Substitutions in a minibinder directed at a MarR family transcriptional regulator

Target, a MarR family regulator from Actinomycetes: MARSPGAELALLLLGGFQSMVDEVHAELANRGHEGVRASHEFALRAIDEGADTATELGRSLAVSKQAAAKVIAALERLGYVEREADPNDARRKRLRVTTRGHDMMTLGAALFTEVRDRWAAQIGAARLDEFQAHLARLTRNRPASPDGPAPLPPELGDPLP

Starting binder, 66 residues: SREREELAELILSFLEQFSVDFDDEEFAAIDERAGNPYDVAMEVLESVGDTALVRFLKSELRKDPA

In silico complex, binder last:
């Protein structure tokens, strides 16, 4: 059965996202950041922005506390987060992004821009600017999380409830 | 078909990016067991829950574009 134009557009957007991520993660690995997944990048940013417990991270990413705990364990294993005592309550631990974690986020952001620049070289900078502006406009009505605009992981994401 | 296999590979790469229920060893085990991209993708999609996204991806993967 032939795919509808709408389904084809949705799969092209998925493919575009995955293409950018593949290039970024390959170069991150070449620079000593192996095993990075997009869920790790979103979680690390959420922690850096204040979601620094498993409960708060789960809320921010719209995942269960158990799923958040697995992501936290992965980030600890990769050396991107560590636990430290809460300065306002010595009995509590909070997550902190390490120097290595900040370095990975900074490098990743620069690499996404490099991929964008290669796309601009292929289709023209003005056309890419217009495409990005249209996507921003088309996606701004997406329901926002109370905790911020971070993308939802697919295992929580029902993009069409 | 090659198009179906390419879609299966895309879906697997995407699910690997966001799946918090599977680690690298679990993905590798499924890949070794299933032997082709379509069967791997279907097994992972059956395992990660019954959401609208999962149902959409299964539906599109089953289509034969020929």
């Amino acid at each position: 059965m032939a795919r509808s134009p709408g389904a084809e557009l949705a799969l092209l957007l998925l493919g575009g996202f995955q293409s950018m991520v593949d290039e970024v993660h390959a170069e991150l690995a070449n620079r000593g950041h192996e095993g990075v997944r997009a869920s790790h990048e979103f979680a690390l940013r959420a922690i850096d922005e204040g979601a620094d417990t498993a409960t708060e991270l789960g809320r921010s990413l719209a995942v269960s506390k158990q799923a958040a705990a697995k992501v936290i364990a992965a980030l600890e294993r990769l050396g991107y987060v560590e636990r430290e005592a809460d300065p306002n309550d010595a009995r509590r631990k909070r997550l902190r992004v390490t120097t290595r974690g900040h370095d990975m986020m900074t490098l990743g952001a620069a690499l996404f821009t490099e991929v964008r620049d290669r796309w601009a070289a292929q289709i023209g900078a003005a056309r890419l600017d217009e495409f990005q502006a249209h996507l921003a406009r088309l996606t701004r009505n997406r329901p926002a999380s109370p905790d911020g605009p971070a993308p939802l992981p697919p295992e929580l994401g029902d993009p069409l409830p | 078909s090659r198009e179906r296999e390419e879609l299966a590979e895309l879906i697997l790469s995407f699910l690997e990016q966001f799946s918090v229920d599977f680690d690298d060893e679990e993905f590798a085990a499924i890949d070794e067991r299933a032997g082709n991209p379509y069967d791997v993708a279907m097994e992972v999609l059956e395992s990660v829950g019954d959401t609208a996204l999962v149902r959409f991806l299964k539906s599109e993967l089953r289509k034969d574009p020929a």

The site comprised a largely nonpolar helical face of the target (Ala7 to His25), its segment from Arg37 to Phe42, and a patch around its Ala67 and Lys70. The binder approached with helix 1, the following loop, and helices 2 and 4. All structures and effects were computed, with each outcome drawn from a comparison of predicted interfaces, and nothing was measured. Below, residues belong to the binder unless assigned to the target.

(1) D24Y+L57Y was computed to be strongly unfavorable relative to the starting design, the first running best. Asp24 in helix 2 had formed a salt bridge with target Arg37, while Leu57 in helix 4 grazed target Leu11 and Leu14. The variant could not be placed reliably. Lost charge pairing and added bulk were both plausible causes.

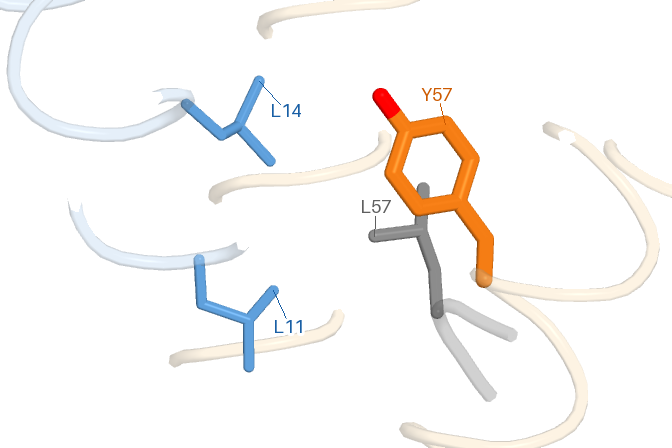
L57Y near target Leu11 and Leu14, with the old side chain gray, the new one orange and target residues blue. Throughout, dashed lines are the polar contacts of just the one model drawn; only those that persist from model to model count as bonds in the text.

(2) For L7F+F14Y+E16D, the computed effect was unfavorable. In helix 1, Leu7 had rested on target Leu11, Phe14 had lain against target Leu14 and Phe17, and Glu16 had only brushed target Arg37. No dependable binding mode emerged, so the loss could not be traced to any one substitution.

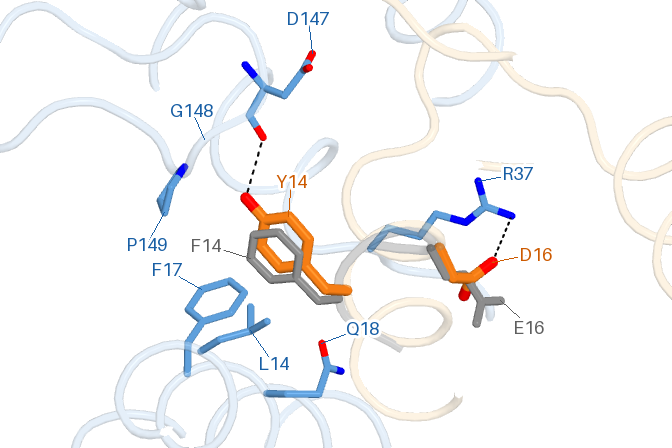
F14Y and E16D with target Leu14, Phe17, Gln18 and Arg37.

(3) Q17N+F18M, in helix 1, was computed to be favorable and became the running best. The shorter Asn17 gave up the contacts of Gln17 with target Val21 and His25 but lay against target Ala38, hydrogen bonding to the main chain of target Ala38 and Ser39. Met18, like Phe18, contacted target Phe17 and Phe42. The Ser19 backbone gained a hydrogen bond to target Ser39. A compact amide beside a flexible nonpolar chain may have eased the fit.

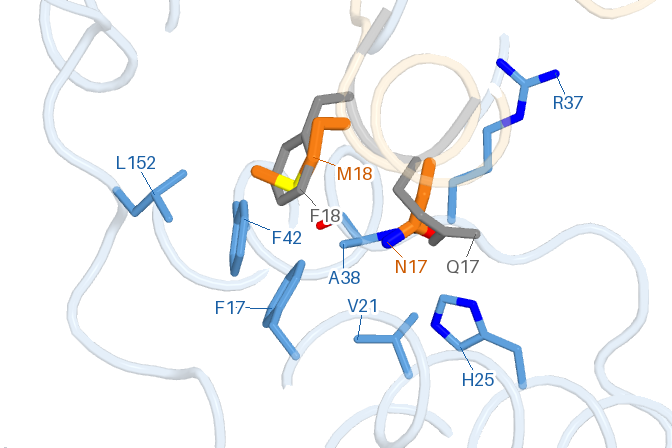
Q17N and F18M with target Phe17, Val21, His25, Ala38 and Phe42.

(4) D21Q+D24T+L53R+D64Y was computed to be unfavorable. Gln21 lacked the backbone hydrogen bond from Asp21 to target Lys70, and Thr24 offered target Arg37 a hydrogen bond in place of a salt bridge. Arg53 only skirted the region around target Asp147, while Tyr64 engaged target Arg3. The binder shifted, and Phe56 left target Leu11. Removing acids near basic target residues may have contributed.

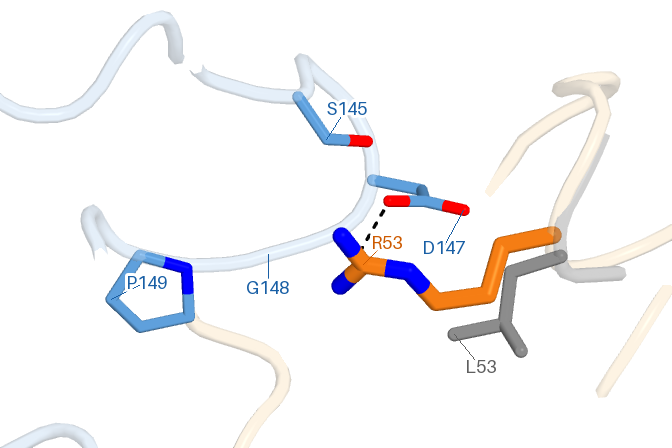
L53R near target Ser145, Asp147, Gly148 and Pro149.

(5) F14Y+N17Q+S19V+E26D came out essentially neutral, and the running best stood. Tyr14 reproduced the contacts of Phe14, Gln17 again reached target Val21 and His25, and Asp26 preserved the salt bridge of Glu26 with target Lys70. Val19 lost the backbone bond to target Ser39. These mostly conservative exchanges appeared tolerated, suggesting that Tyr14 alone did not explain variant 2.

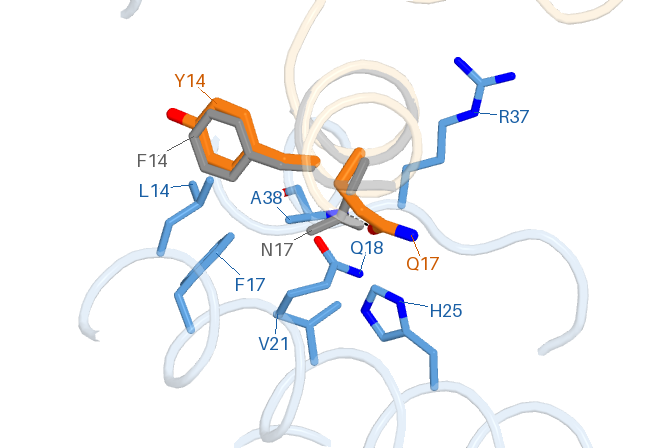
N17Q and F14Y with target Leu14, Phe17, Val21, His25 and Ala38.

(6) S13D+M18A+D23N+T51I had a strongly unfavorable computed effect and left the binder's position uncertain. Ser13 had sat against target Gln18 and Met18 against target Phe17, Phe42 and Leu152, whereas Asp23 and Thr51 were peripheral. Alanine probably could not fill the space between the aromatic rings, although a new charge at position 13 could also have been costly.

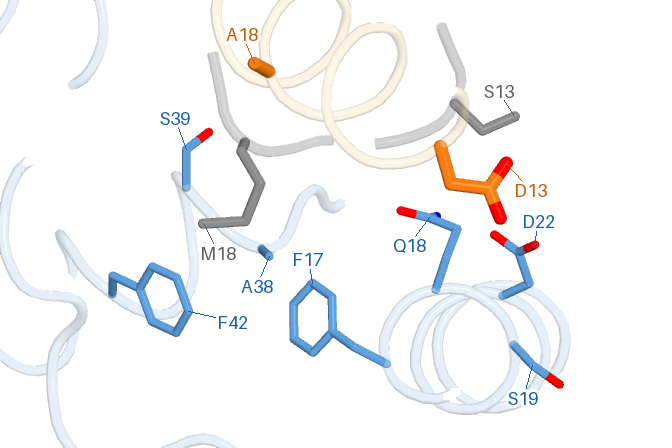
M18A and S13D, laid onto the earlier design's pose, with target Phe17, Gln18 and Phe42.

(7) F22L+A52D+F56Y was unfavorable by computation. Leu22 lost the backbone hydrogen bond that Phe22 had made to target Arg37, and position 52 stayed clear of the target. In helix 4, Tyr56 traded the packing of Phe56 against target Ala7, Ala10 and Leu11 for a hydrogen bond to the backbone of that Ala7. A hydroxyl may have suited this nonpolar patch poorly.

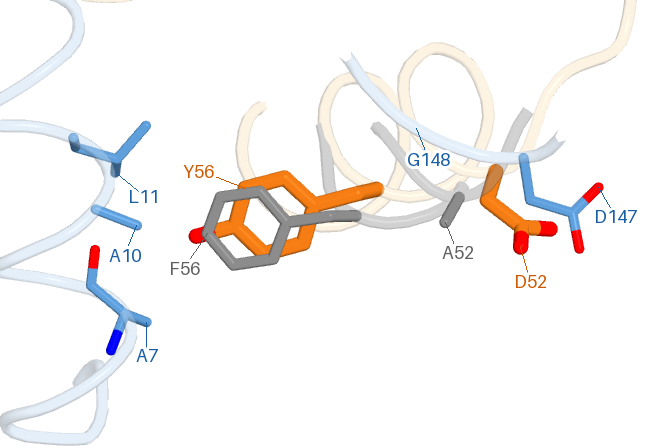
F56Y and A52D with target Ala7, Ala10, Leu11 and Asp147.

(8) L10F+D21Y was computed to be unfavorable. Phe10 kept the contacts of Leu10 with target Leu14, Gly15 and Gln18, but Tyr21 abandoned target Lys70 for target Phe42, Leu61 and Val63. The binder moved, breaking the Asp24 salt bridge and separating Leu7 and Ser13 from the target. The larger rings seemed to gain local packing at the expense of the overall fit.

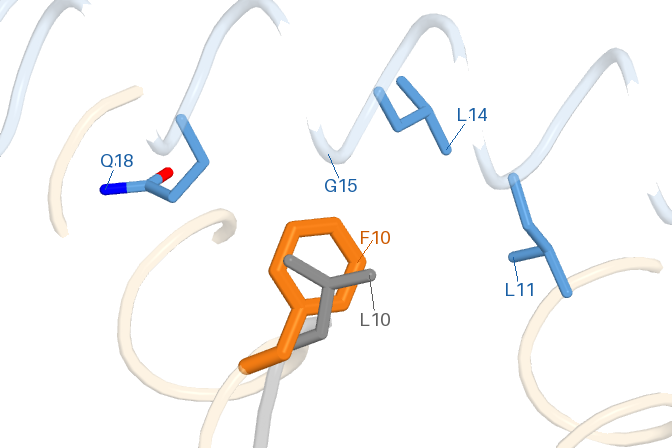
L10F with target Leu11, Leu14, Gly15 and Gln18.

(9) E16F+V20P+F22L+L53T, computed to be favorable, became the running best. Phe16 replaced a salt bridge that Glu16 made with target Arg37 in the preceding best with packing and a backbone hydrogen bond to that arginine. Pro20, like Val20, contacted target Val63 and Ala67. Leu22 here retained the backbone bond to target Arg37, and Thr53 grazed target Glu155. An aromatic ring suits arginine, and proline may have stiffened the loop, but neither was tested alone.

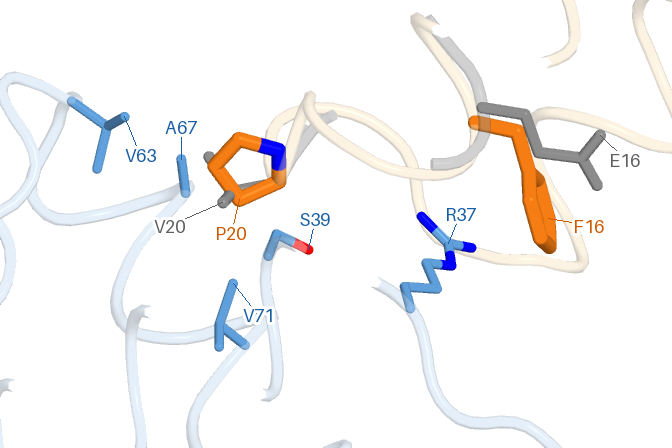
V20P and E16F with target Arg37, Ser39, Val63, Ala67 and Val71.

(10) With T53L+L57F, both in helix 4, the computed change was unfavorable. Leu53 lost the marginal contact of Thr53 with target Glu155. Phe57 leaned on target Leu14 more firmly than Leu57 had, but Phe56 lost target Ala10. As with Tyr57 in variant 1, a ring here may have crowded the helix.

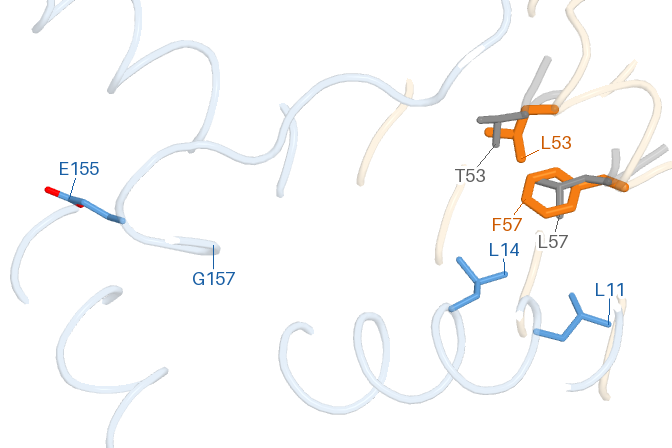
T53L and L57F with target Leu11, Leu14 and Glu155.

(11) L7A+N17H+E60Q was computed to be strongly unfavorable. Ala7 no longer reached target Leu11, and Gln60 lost both that leucine and the salt bridge of Glu60 with target Arg3, making a hydrogen bond to the arginine instead. Phe56 also left target Leu11. His17 kept most hydrogen bonds of Asn17, which by now included one to target His25. The likelier cause was therefore the uncovering of target Leu11, together with the lost charge.

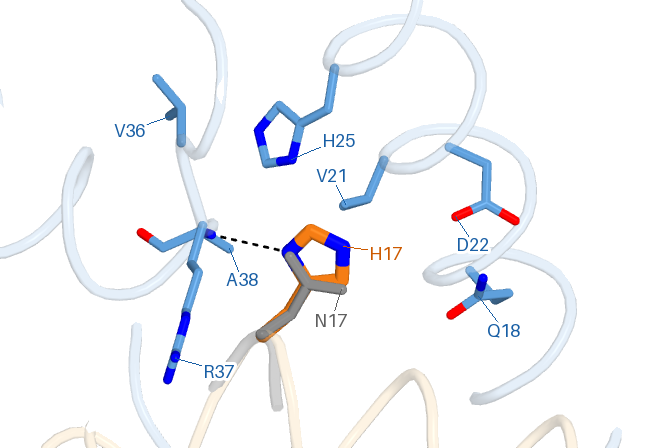
N17H with target Val21, His25, Arg37 and Ala38.

(12) The computed effect of S13T+N17T+D21E+F27L was unfavorable. Thr13 stayed against target Gln18, and Glu21 kept the backbone bond to target Lys70 while meeting target Ala67, which Pro20 lost. Thr17 preserved bonds to the target main chain but missed target His25, and Leu27 lacked the packing of Phe27 against target Arg37. Shorter reach at positions 17 and 27 may have mattered.

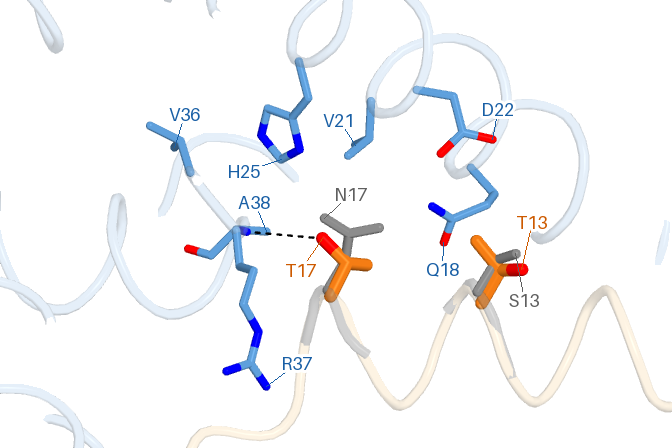
N17T and S13T with target Gln18, Val21, His25 and Ala38.

(13) S13A+V40S+S47R was computed to be favorable and was carried forward as the running best. Ala13 sat against target Gln18 as Ser13 had, and positions 40 and 47, in helix 3, had no persistent target contact before or after. The contacts did not explain the gain, although alanine's preference for helices might have steadied helix 1.

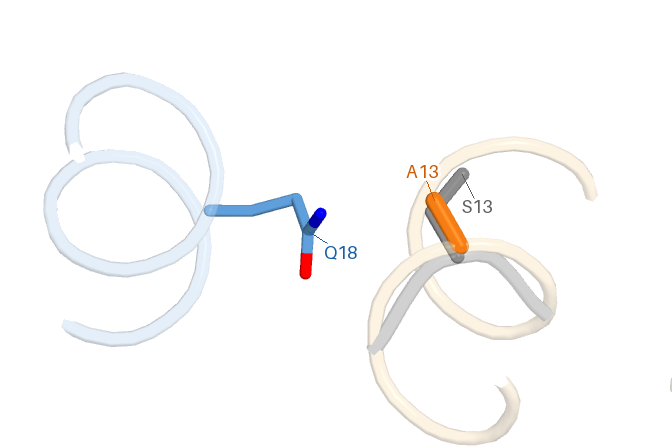
S13A beside target Gln18.

(14) For N17I+P20I, the computed outcome was strongly unfavorable, with no trustworthy placement of the binder. Asn17 had hydrogen bonded to target His25, Ala38 and Ser39, and Pro20 had nestled against target Val63 and Ala67. Isoleucine could not supply the side-chain hydrogen bonds at position 17 and may have been too large at position 20.

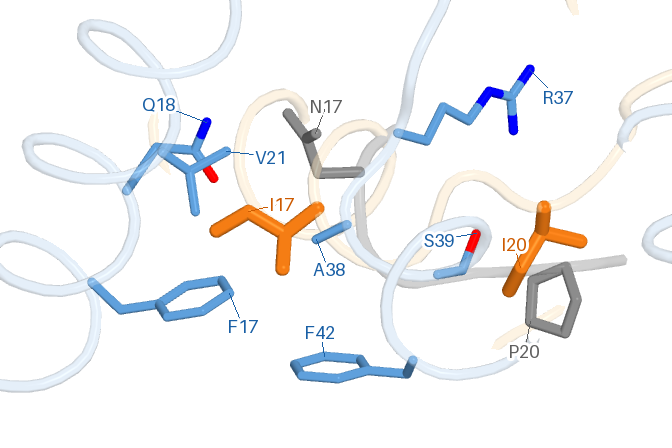
N17I and P20I, laid onto the earlier design's pose, with target Val21, Ala38, Ser39 and Phe42.

(15) F14N+F16M+D24E+E26M was computed to be strongly unfavorable. Asn14 added a side-chain hydrogen bond to target Gln18 but lost the contact of Phe14 with target Phe17. Met16 and Glu24 only brushed target Arg37, which Phe27 also left, and Met26 forfeited the salt bridge with target Lys70. The new polar bond apparently could not offset the lost aromatic packing and charge pairs.

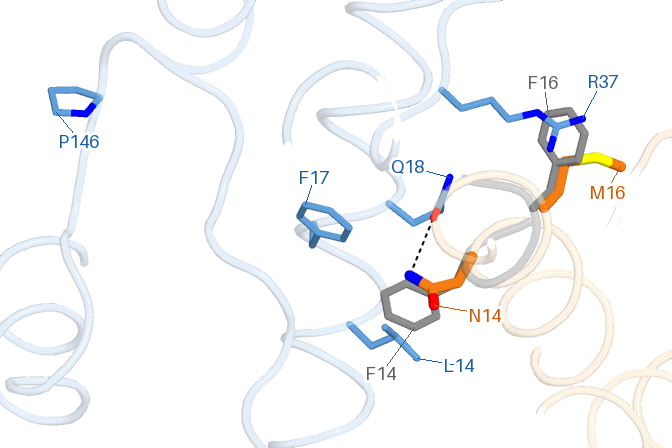
F14N and F16M with target Leu14, Phe17, Gln18 and Arg37.

(16) L10A+D21S gave an unfavorable computed result. Ala10 lost all the packing of Leu10 against target Leu14, Gly15 and Gln18, whereas Ser21 kept the backbone bond to target Lys70. Phe27 left target Arg37, and Thr51 and Thr53 picked up contacts near the target's C terminus. The gap at position 10 was the most evident explanation.

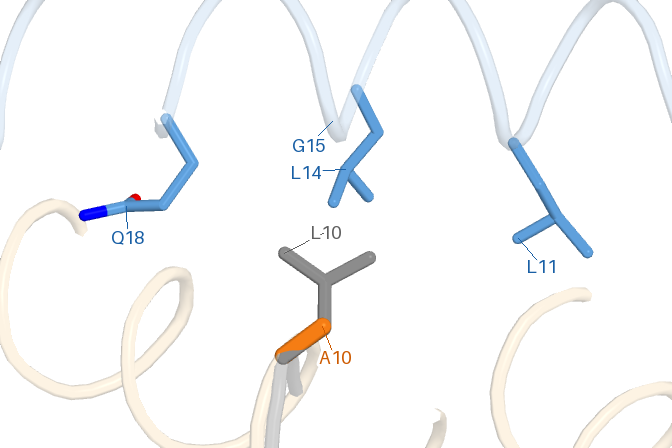
L10A with target Leu11, Leu14, Gly15 and Gln18.

The best design overall was variant 13, which carried S13A+E16F+Q17N+F18M+V20P+F22L+V40S+S47R+L53T. It was computed to be much more favorable than the start, and its interface was predicted with confidence.

Final binder: SREREELAELILAFLFNMSPDLDDEEFAAIDERAGNPYDSAMEVLERVGDTATVRFLKSELRKDPA

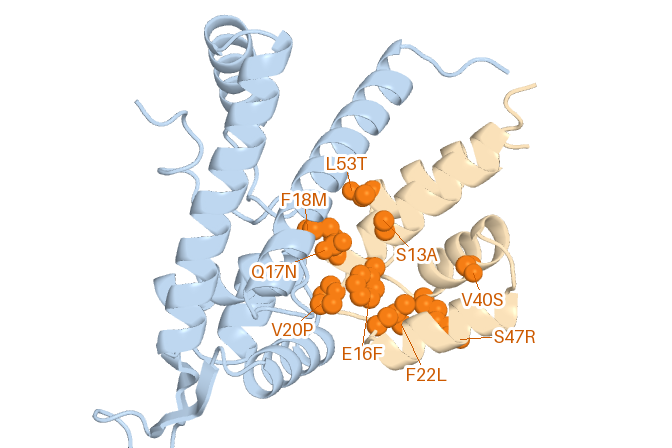
The final complex, with the target pale blue, the binder pale orange and side chains that differ from the start as orange spheres.

Because substitutions came in groups, the preferences at single positions remained inferences. The predictions favored nonpolar cover of the target face from Ala7 to Gln18, provided by Leu7, Leu10, Phe56 and an aromatic residue at position 14, with a small residue at 13. They favored an amide at position 17 for target His25, Ala38 and Ser39, a sizable nonpolar chain such as Met18 for target Phe17 and Phe42, and a compact Pro20 near target Val63 and Ala67. Around target Arg37 they favored Phe16, Phe27 and Asp24, with acids at positions 26 and 60 for target Lys70 and Arg3. They disfavored variants that cut positions 7, 10 or 18 to alanine, removed those salt-bridging acids, placed a small polar residue at 14 or isoleucine at 17 and 20, added a hydroxyl at 56, or introduced rings at 21 or 57.